# Antibody Fv variants against a Nocardiopsis antibiotic biosynthesis monooxygenase family protein

Target sequence: MLTLIITFTVTGDPDAFVEAQSAVIAHASGFPGFGGSQLHRSLTDPNTYVEVVEWADADAHRAAVADPDFRLRLGEMARHVTASSDRFEPIGAH

Starting Fv (heavy chain H: and light chain L:, each numbered sequentially; target residues carry no prefix): VH: QVQLVQSGAEVKKPGASVKVSCKASGYTFTSYDINWVRQAPGQGLEWIGWIYPGTGETKYNEKFKGRVTMTRDTSISTAYMELSRLRSDDTAVYYCATAGNIFDPTKGYWGQGTLVTVSS VL: DIQMTQSPSSLSASVGDRVTITCKASQNIALFLAWFQQKPGKAPKALIYSARKLESGVPSRFSGSGSGTDFTLTISSLQPEDFATYYCQQDLKYPYTFGQGTKLEIK

The two are predicted to dock like this:
């Protein structure tokens, strides 16, 4: 299980970002190994969002982000934000 | 320190094949694509394809489909590009390079290049 | 295929000048644009990725801008070591393609 945690800082219209992010996740759900996504908005900074995305493994994630149509969706979303991300593995469950 | 070291220059006749190697060090070889790019003398850059060493998956420029094969040996962190049925217009310097993505800024590091000369 | 058209094809400039090189894509490539520098007899060196992000170890006088189809590489104060050929490349759609290059010469 690979977990991606992505921090977005909106530079344009937040509603346009949320719509574009929804389209990205809809597209991602069609790829083998997609495990779901949850988008969070900061309660203290209305321009900050965090997304937690699950993939079966790093190879499944890499295969999805190599697809040209998915890359176009990611690039369209990226026009509304600056982003940083890191990759995690689960180490605890409650 | 990321480093890509390529095999030495080759002289080939038309109709032959060439296999260029690219040994990687300084990063996790199986986690990043290796791209192959060529440059004919005095010309610009042309993308040949990529290999993902983690799975061995490849993507080739249609221009080279049927003549190019990319492979890797993960035990020695080495990628290979083989071009068959060589012609004089395949004379070029062949480069390997790493690639990243929009949210993972793993850098474009380039090998030193391998000159392949095809002449009768 | 996505064609990448660079302008100008060559230019001459003096040390200290501000230099701008443009790259135009035939289709929307979002931010999937990189800039490379190549000196004679050397491999290309990556300068900019994702249209706007500076590669590690590249001097801050280099910057990239643009998205979609129109992109710009800027050198804010030209140095002697910046005389080279510059290429843009798109990596959104296969085949990945390069611009024809811009040769920057010292005046």
């Amino acid at each position: 299980m690979l977990t991606l945690i992505i921090t977005f800082t909106v530079t344009g219209d937040p509603d346009a970002f949320v719509e574009a992010q929804s389209a990205v996740i809809a597209h991602a759900s069609g790829f083998p190994g997609f495990g779901g996504s949850q988008l969070h908005r900061s309660l203290t900074d209305p321009n900050t969002y965090v997304e937690v995305v699950e993939w079966a493994d790093a190879d499944a994630h890499r295969a999805a982000v190599a697809d040209p149509d998915f890359r176009l969706r990611l690039g369209e979303m990226a026009r509304h934000v600056t982003a940083s991300s890191d990759r995690f593995e689960p180490i605890g469950a409650h | 320190q990321v480093q890509l070291v390529q095999s030495g220059a080759e002289v080939k006749k038309p109709g032959a094949s060439v296999k260029v190697s690219c040994k990687a060090s300084g990063y996790t070889f199986t986690s990043y694509d290796i791209n192959w790019v060529r440059q004919a003398p005095g010309q610009g850059l042309e993308w040949i394809g990529w290999i993902y060493p983690g799975t061995g998956e490849t993507k080739y420029n249609e221009k080279f489909k049927g003549r190019v094969t990319m492979t890797r040996d993960t035990s020695i962190s080495t990628a290979y590009m083989e071009l068959s049925r060589l012609r004089s217009d395949d004379t070029a310097v062949y480069y390997c390079a790493t690639a990243g993505n929009i949210f993972d800024p793993t850098k474009g590091y380039w090998g030193q290049g391998t000159l392949v000369t095809v002449s009768s | 295929d996505i064609q990448m058209t660079q302008s100008p094809s060559s230019l001459s400039a003096s040390v200290g000048d501000r230099v701008t090189i443009t790259c135009k894509a035939s289709q929307n490539i979002a931010l999937f644009l990189a800039w490379f520098q190549q000196k004679p007899g050397k491999a290309p060196k990556a300068l900019i990725y994702s249209a706007r992000k500076l590669e590690s170890g590249v001097p801050s006088r280099f910057s990239g801008s643009g998205s979609g189809t129109d992109f710009t590489l800027t050198i804010s104060s030209l140095q002697p070591e910046d005389f080279a050929t510059y290429y843009c490349q798109q990596d959104l759609k296969y085949p990945y393609t390069f611009g024809q290059g811009t040769k920057l010469e010292i005046k």

All structures and outcomes here are model predictions, and none was tested experimentally.

Mutant 1. The H:T55N/L:L92V variant was predicted to bind more tightly than the starting design. In CDR-L3, the smaller valine kept leucine's packing against target helix residues R71 and L72, while H:N55 in CDR-H2 only grazed D59, where threonine had packed. H:F103 traded L74 for I6, and H:D104 lost its salt bridge to R87. These contacts did not explain the gain, but the pair became the baseline.

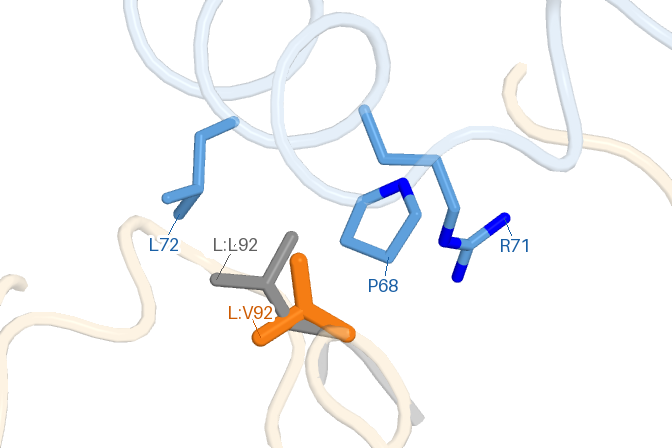
L:L92V near target P68, R71 and L72, with the old side chain in gray, the new one in orange and target residues in blue. In every panel, a dashed line is a polar contact in that particular model; the description keeps to bonds found in a majority of the models.

Mutant 2. H:F103Q left predicted binding about the same as the baseline's. The CDR-H3 phenylalanine had packed against I6, M77 and A83, whereas the polar glutamine found no lasting partner. That hydrophobic contact apparently contributed less than its appearance suggested. The baseline was retained.

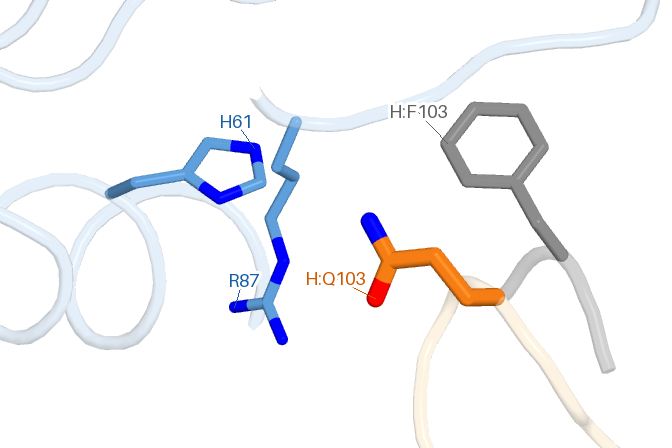
H:F103Q near target H61 and R87, with the old binder superposed on the new pose.

Mutant 3. With L:K93R installed, the Fv was modelled as a roughly equivalent binder. Lysine had rested against L72; arginine instead lay against P68 and formed a salt bridge with D69. Neighboring L:Y94 lost its hydrogen bond to the A66 backbone, so gains and losses may have cancelled. The replacement was not kept.

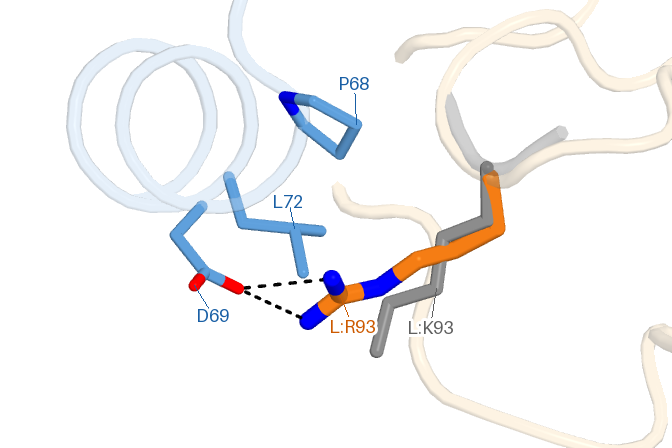
L:K93R with target P68, D69 and L72.

Mutant 4. Against the baseline, H:Y52L/L:Y94K was computed to bind far more weakly, and it was dropped. H:Y52 had packed against R62, while L:Y94 had packed against P68 and hydrogen-bonded to the A66 backbone. The mutant could not be placed reliably on the target. Aromatic rings make good partners for arginine and proline, so losing either could have mattered.

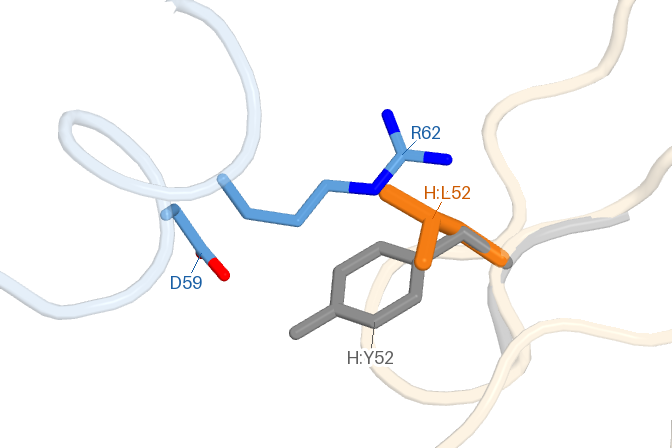
H:Y52L near target D59 and R62, with the variant superposed on the earlier design's pose.

Mutant 5. On its own, L:I29Q was predicted to bind less tightly than the baseline and was discarded. The isoleucine had only brushed L72, yet glutamine left the binding pose uncertain. Such a small contact hardly explained the loss; the hydrophobic side chain may instead have supported the shape of CDR-L1.

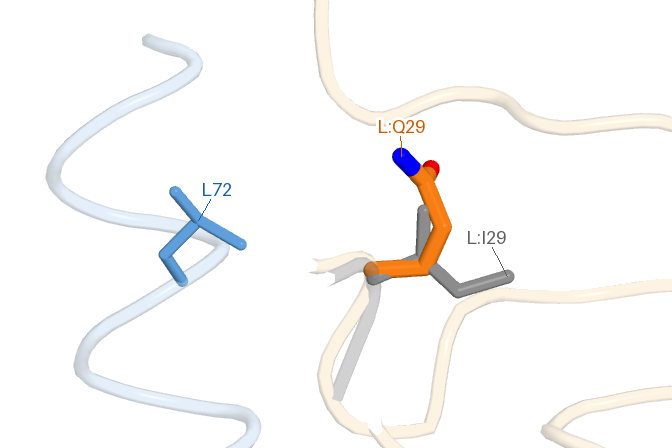
L:I29Q beside target L72.

Mutant 6. H:D33T/L:L31H made the Fv stick far less tightly in the prediction. H:D33 in CDR-H1 had formed a salt bridge with R62, and L:L31 in CDR-L1 had packed against A78 and R79. No dependable pose emerged. Removing the charge or putting a polar ring at the packing site could each have been responsible, and neither was kept.

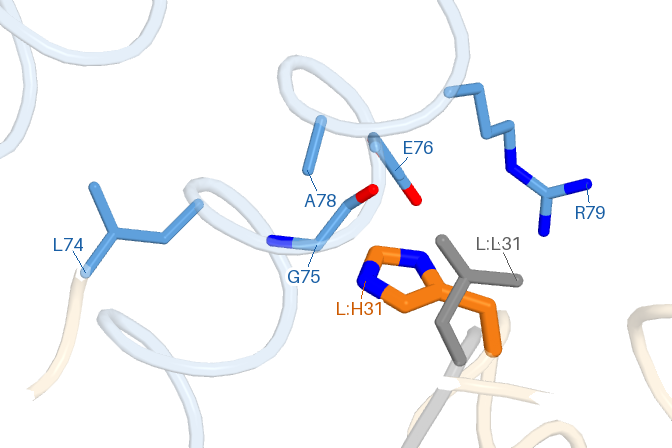
L:L31H with target L74, G75, E76, A78 and R79.

Mutant 7. With H:Y52Q/H:N101A, the Fv was expected to be a much poorer binder than the baseline, which stayed in place. H:Y52 had lain against R62, whereas H:N101 in CDR-H3 had made only marginal contact with R87. The model found no convincing pose. As in mutant 4, suspicion fell on the missing ring at H:52, although a second replacement again clouded the comparison.

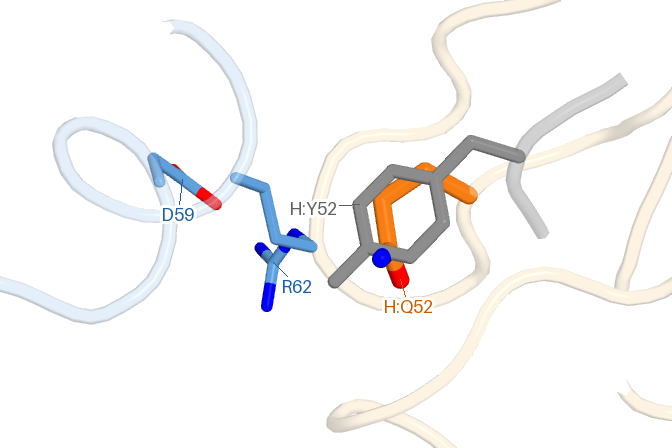
H:Y52Q near target D59 and R62.

Mutant 8. Predicted binding for L:L31I was stronger than the baseline's. Leucine had packed against A78 and R79; isoleucine kept A78, and L:S67 picked up R79. H:F103 moved from I6 to R87, and L:Y94 lost its bond to A66. The β-branched side chain may have fitted the helix surface better, though the contacts gave no clear reason. This became the baseline.

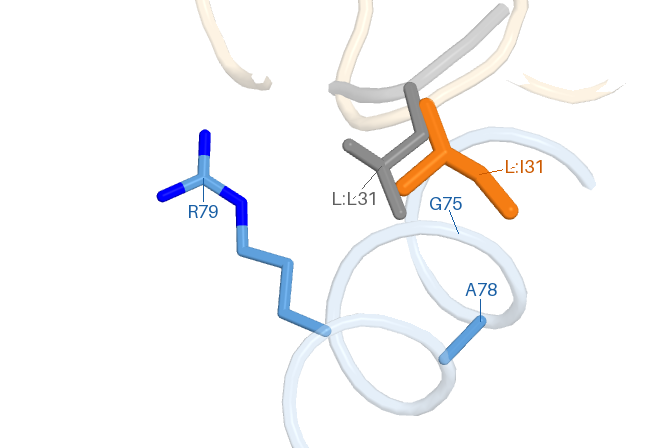
L:L31I with target G75, A78 and R79.

Mutant 9. The H:D33T/L:V92L variant was predicted to bind far less tightly than the baseline and was set aside. Threonine scarcely reached R62, forfeiting the salt bridge, while the restored leucine packed against R71 and L72 as valine had. CDR-H3 gained packing on L74 and A78, but the H:F103 contact with R87 and an L:K93 salt bridge to D69 disappeared. Together with mutant 6, this pointed to the charge on H:D33, though that replacement was never isolated.

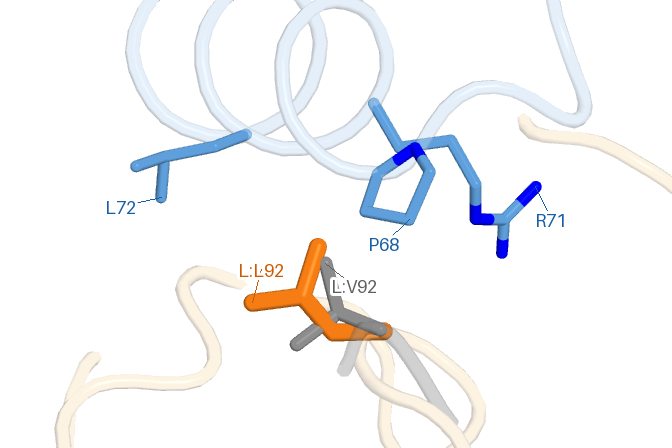
L:V92L with target P68, R71 and L72.

Mutant 10. L:I31F/L:Y94F loosened the Fv's modelled hold on the target, so the baseline stood. L:F31 covered G75 as well as A78, and L:F94 kept the packing on P68. H:Y52 gained contact with D59, but L:N28 lost its hydrogen bond to E76, L:S67 left R79 and L:V92 left R71. The bulkier ring at L:31 may have nudged the light chain off the helix, although the missing tyrosine hydroxyl could also have contributed.

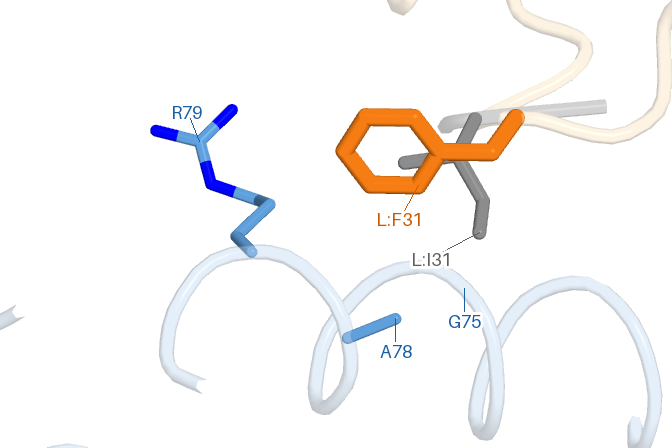
L:I31F with target G75, A78 and R79.

Mutant 11. With L:N28D/L:F32V installed, the Fv was predicted to be an inferior binder, and the pair was not kept. L:N28 had hydrogen-bonded to both E76 and R79; aspartate formed a salt bridge with R79 but sat close to the like charge of E76. Valine barely reached R71 and G75, which the phenylalanine had covered. Charge repulsion, lost packing or both probably outweighed the new bridge.

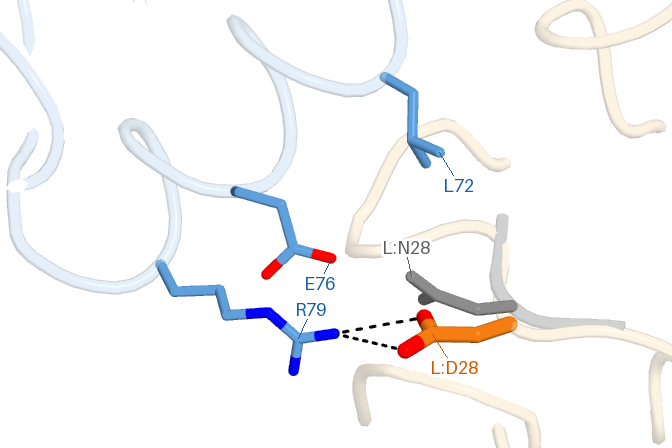
L:N28D with target L72, E76 and R79.

Mutant 12. H:F103I and the baseline were about equivalent in computed binding. In this baseline's model, phenylalanine had packed against L4, H61, S85 and R87, while isoleucine only skimmed H61 and S85. The ring's shifting partners and the tolerance of glutamine both suggested a loosely seated position. Phenylalanine stayed.

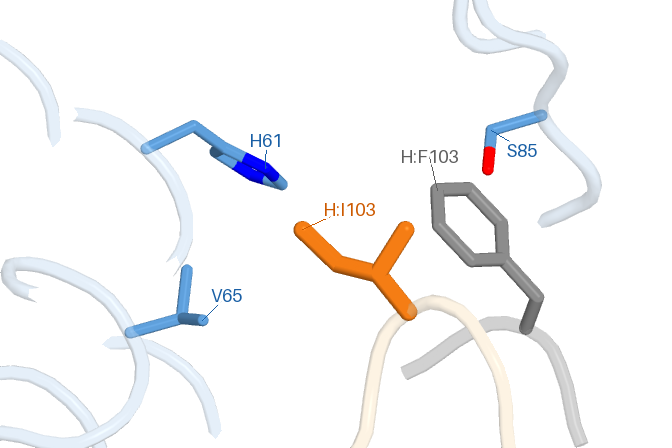
H:F103I near target H61, V65 and S85, with the old binder superposed on the new pose.

Mutant 13. The H:N101E/L:F32W variant was predicted to bind more tightly than the baseline. H:N101 had lacked a stable partner, whereas glutamate formed a salt bridge with R87 on a target strand, and H:F103 lost contact with that arginine. Tryptophan kept the packing on R71 and G75, extended it to L74 and hydrogen-bonded to the R71 backbone. Glycine leaves room on a helix face, which plausibly suited the larger ring. Either replacement could have driven the gain, and both were carried forward.

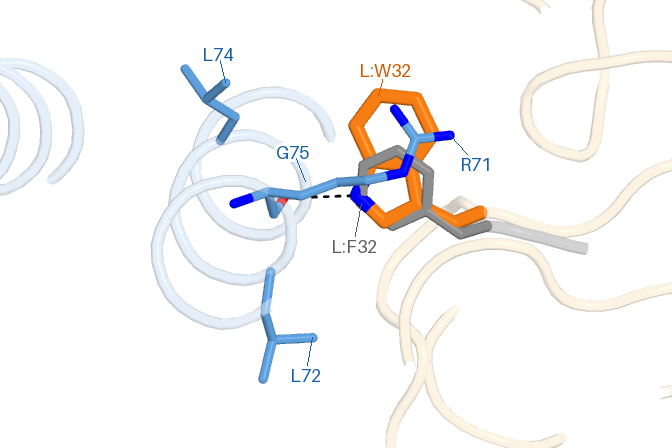
L:F32W with target R71, L72, L74 and G75.

Mutant 14. H:Y52W/L:R52T made the Fv stick more tightly in the prediction. Like tyrosine, tryptophan hydrogen-bonded to D59 and packed against R62, but with a broader ring. In CDR-L2, threonine gave up the arginine's hydrogen bonds to the A78 and V81 backbone. H:S31 and H:Y32 gained hydrogen bonds to R87 and H:D33 added packing on R62, while the salt bridges from H:E57 to R62 and L:K93 to D69 were lost. The heavy chain may have settled more favorably, though neither replacement could be credited alone. The pair became the baseline.

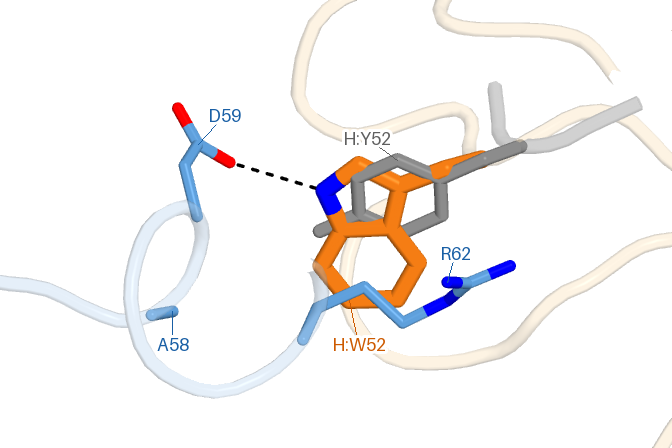
H:Y52W with target A58, D59 and R62.

Mutant 15. With H:S31D, the Fv was modelled as about equal to the baseline in binding. Serine had hydrogen-bonded to R87 through its backbone; aspartate packed against R87 and formed a salt bridge, but H:Y32 lost its bond there. With H:E101 and H:D104 already near that arginine, another acid may have had little to add. It was not kept.

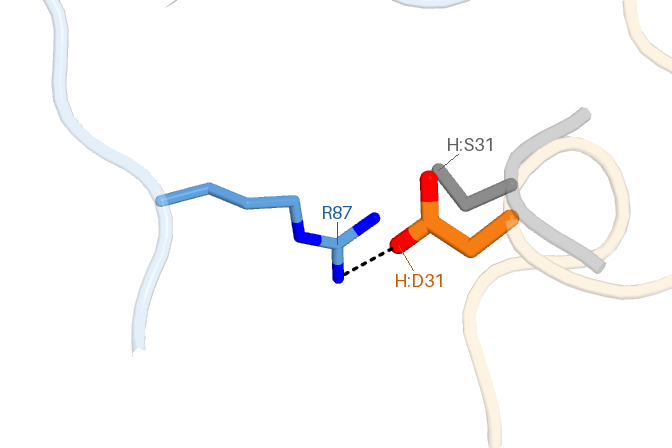
H:S31D beside target R87.

The best design was mutant 14, carrying H:Y52W/H:T55N/H:N101E/L:L31I/L:F32W/L:R52T/L:L92V. It was predicted to bind far better than the starting Fv, with a confidently modelled interface.

Final sequence: VH: QVQLVQSGAEVKKPGASVKVSCKASGYTFTSYDINWVRQAPGQGLEWIGWIWPGNGETKYNEKFKGRVTMTRDTSISTAYMELSRLRSDDTAVYYCATAGEIFDPTKGYWGQGTLVTVSS VL: DIQMTQSPSSLSASVGDRVTITCKASQNIAIWLAWFQQKPGKAPKALIYSATKLESGVPSRFSGSGSGTDFTLTISSLQPEDFATYYCQQDVKYPYTFGQGTKLEIK

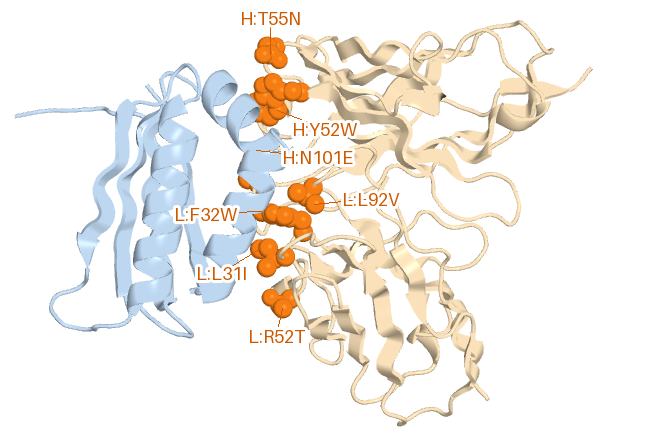
The final complex, with the target in pale blue, the binder in pale orange and side chains that differ from the start as orange spheres.

Around target D59 and R62, the predictions favored an acid at H:33 and aromatic rings at H:50 and H:52. Along the helix from R71 to R79, they favored a large aromatic at L:32, isoleucine at L:31, a compact hydrophobe at L:92 and a neutral hydrogen-bonding residue at L:28, with L:D91 pairing with R71 and L:Y94 covering P68. R87 was met by H:E101, H:D104 and hydrogen bonds from CDR-H1. Extra salt bridges from H:31 or L:93 brought no predicted benefit, and H:103 tolerated both substitutes. The changes to avoid were a polar residue at L:29 and, less certainly because they came in pairs, loss of the H:33 charge, loss of a ring at H:52, L:32 or L:94, a ring at L:31 and an acid beside E76.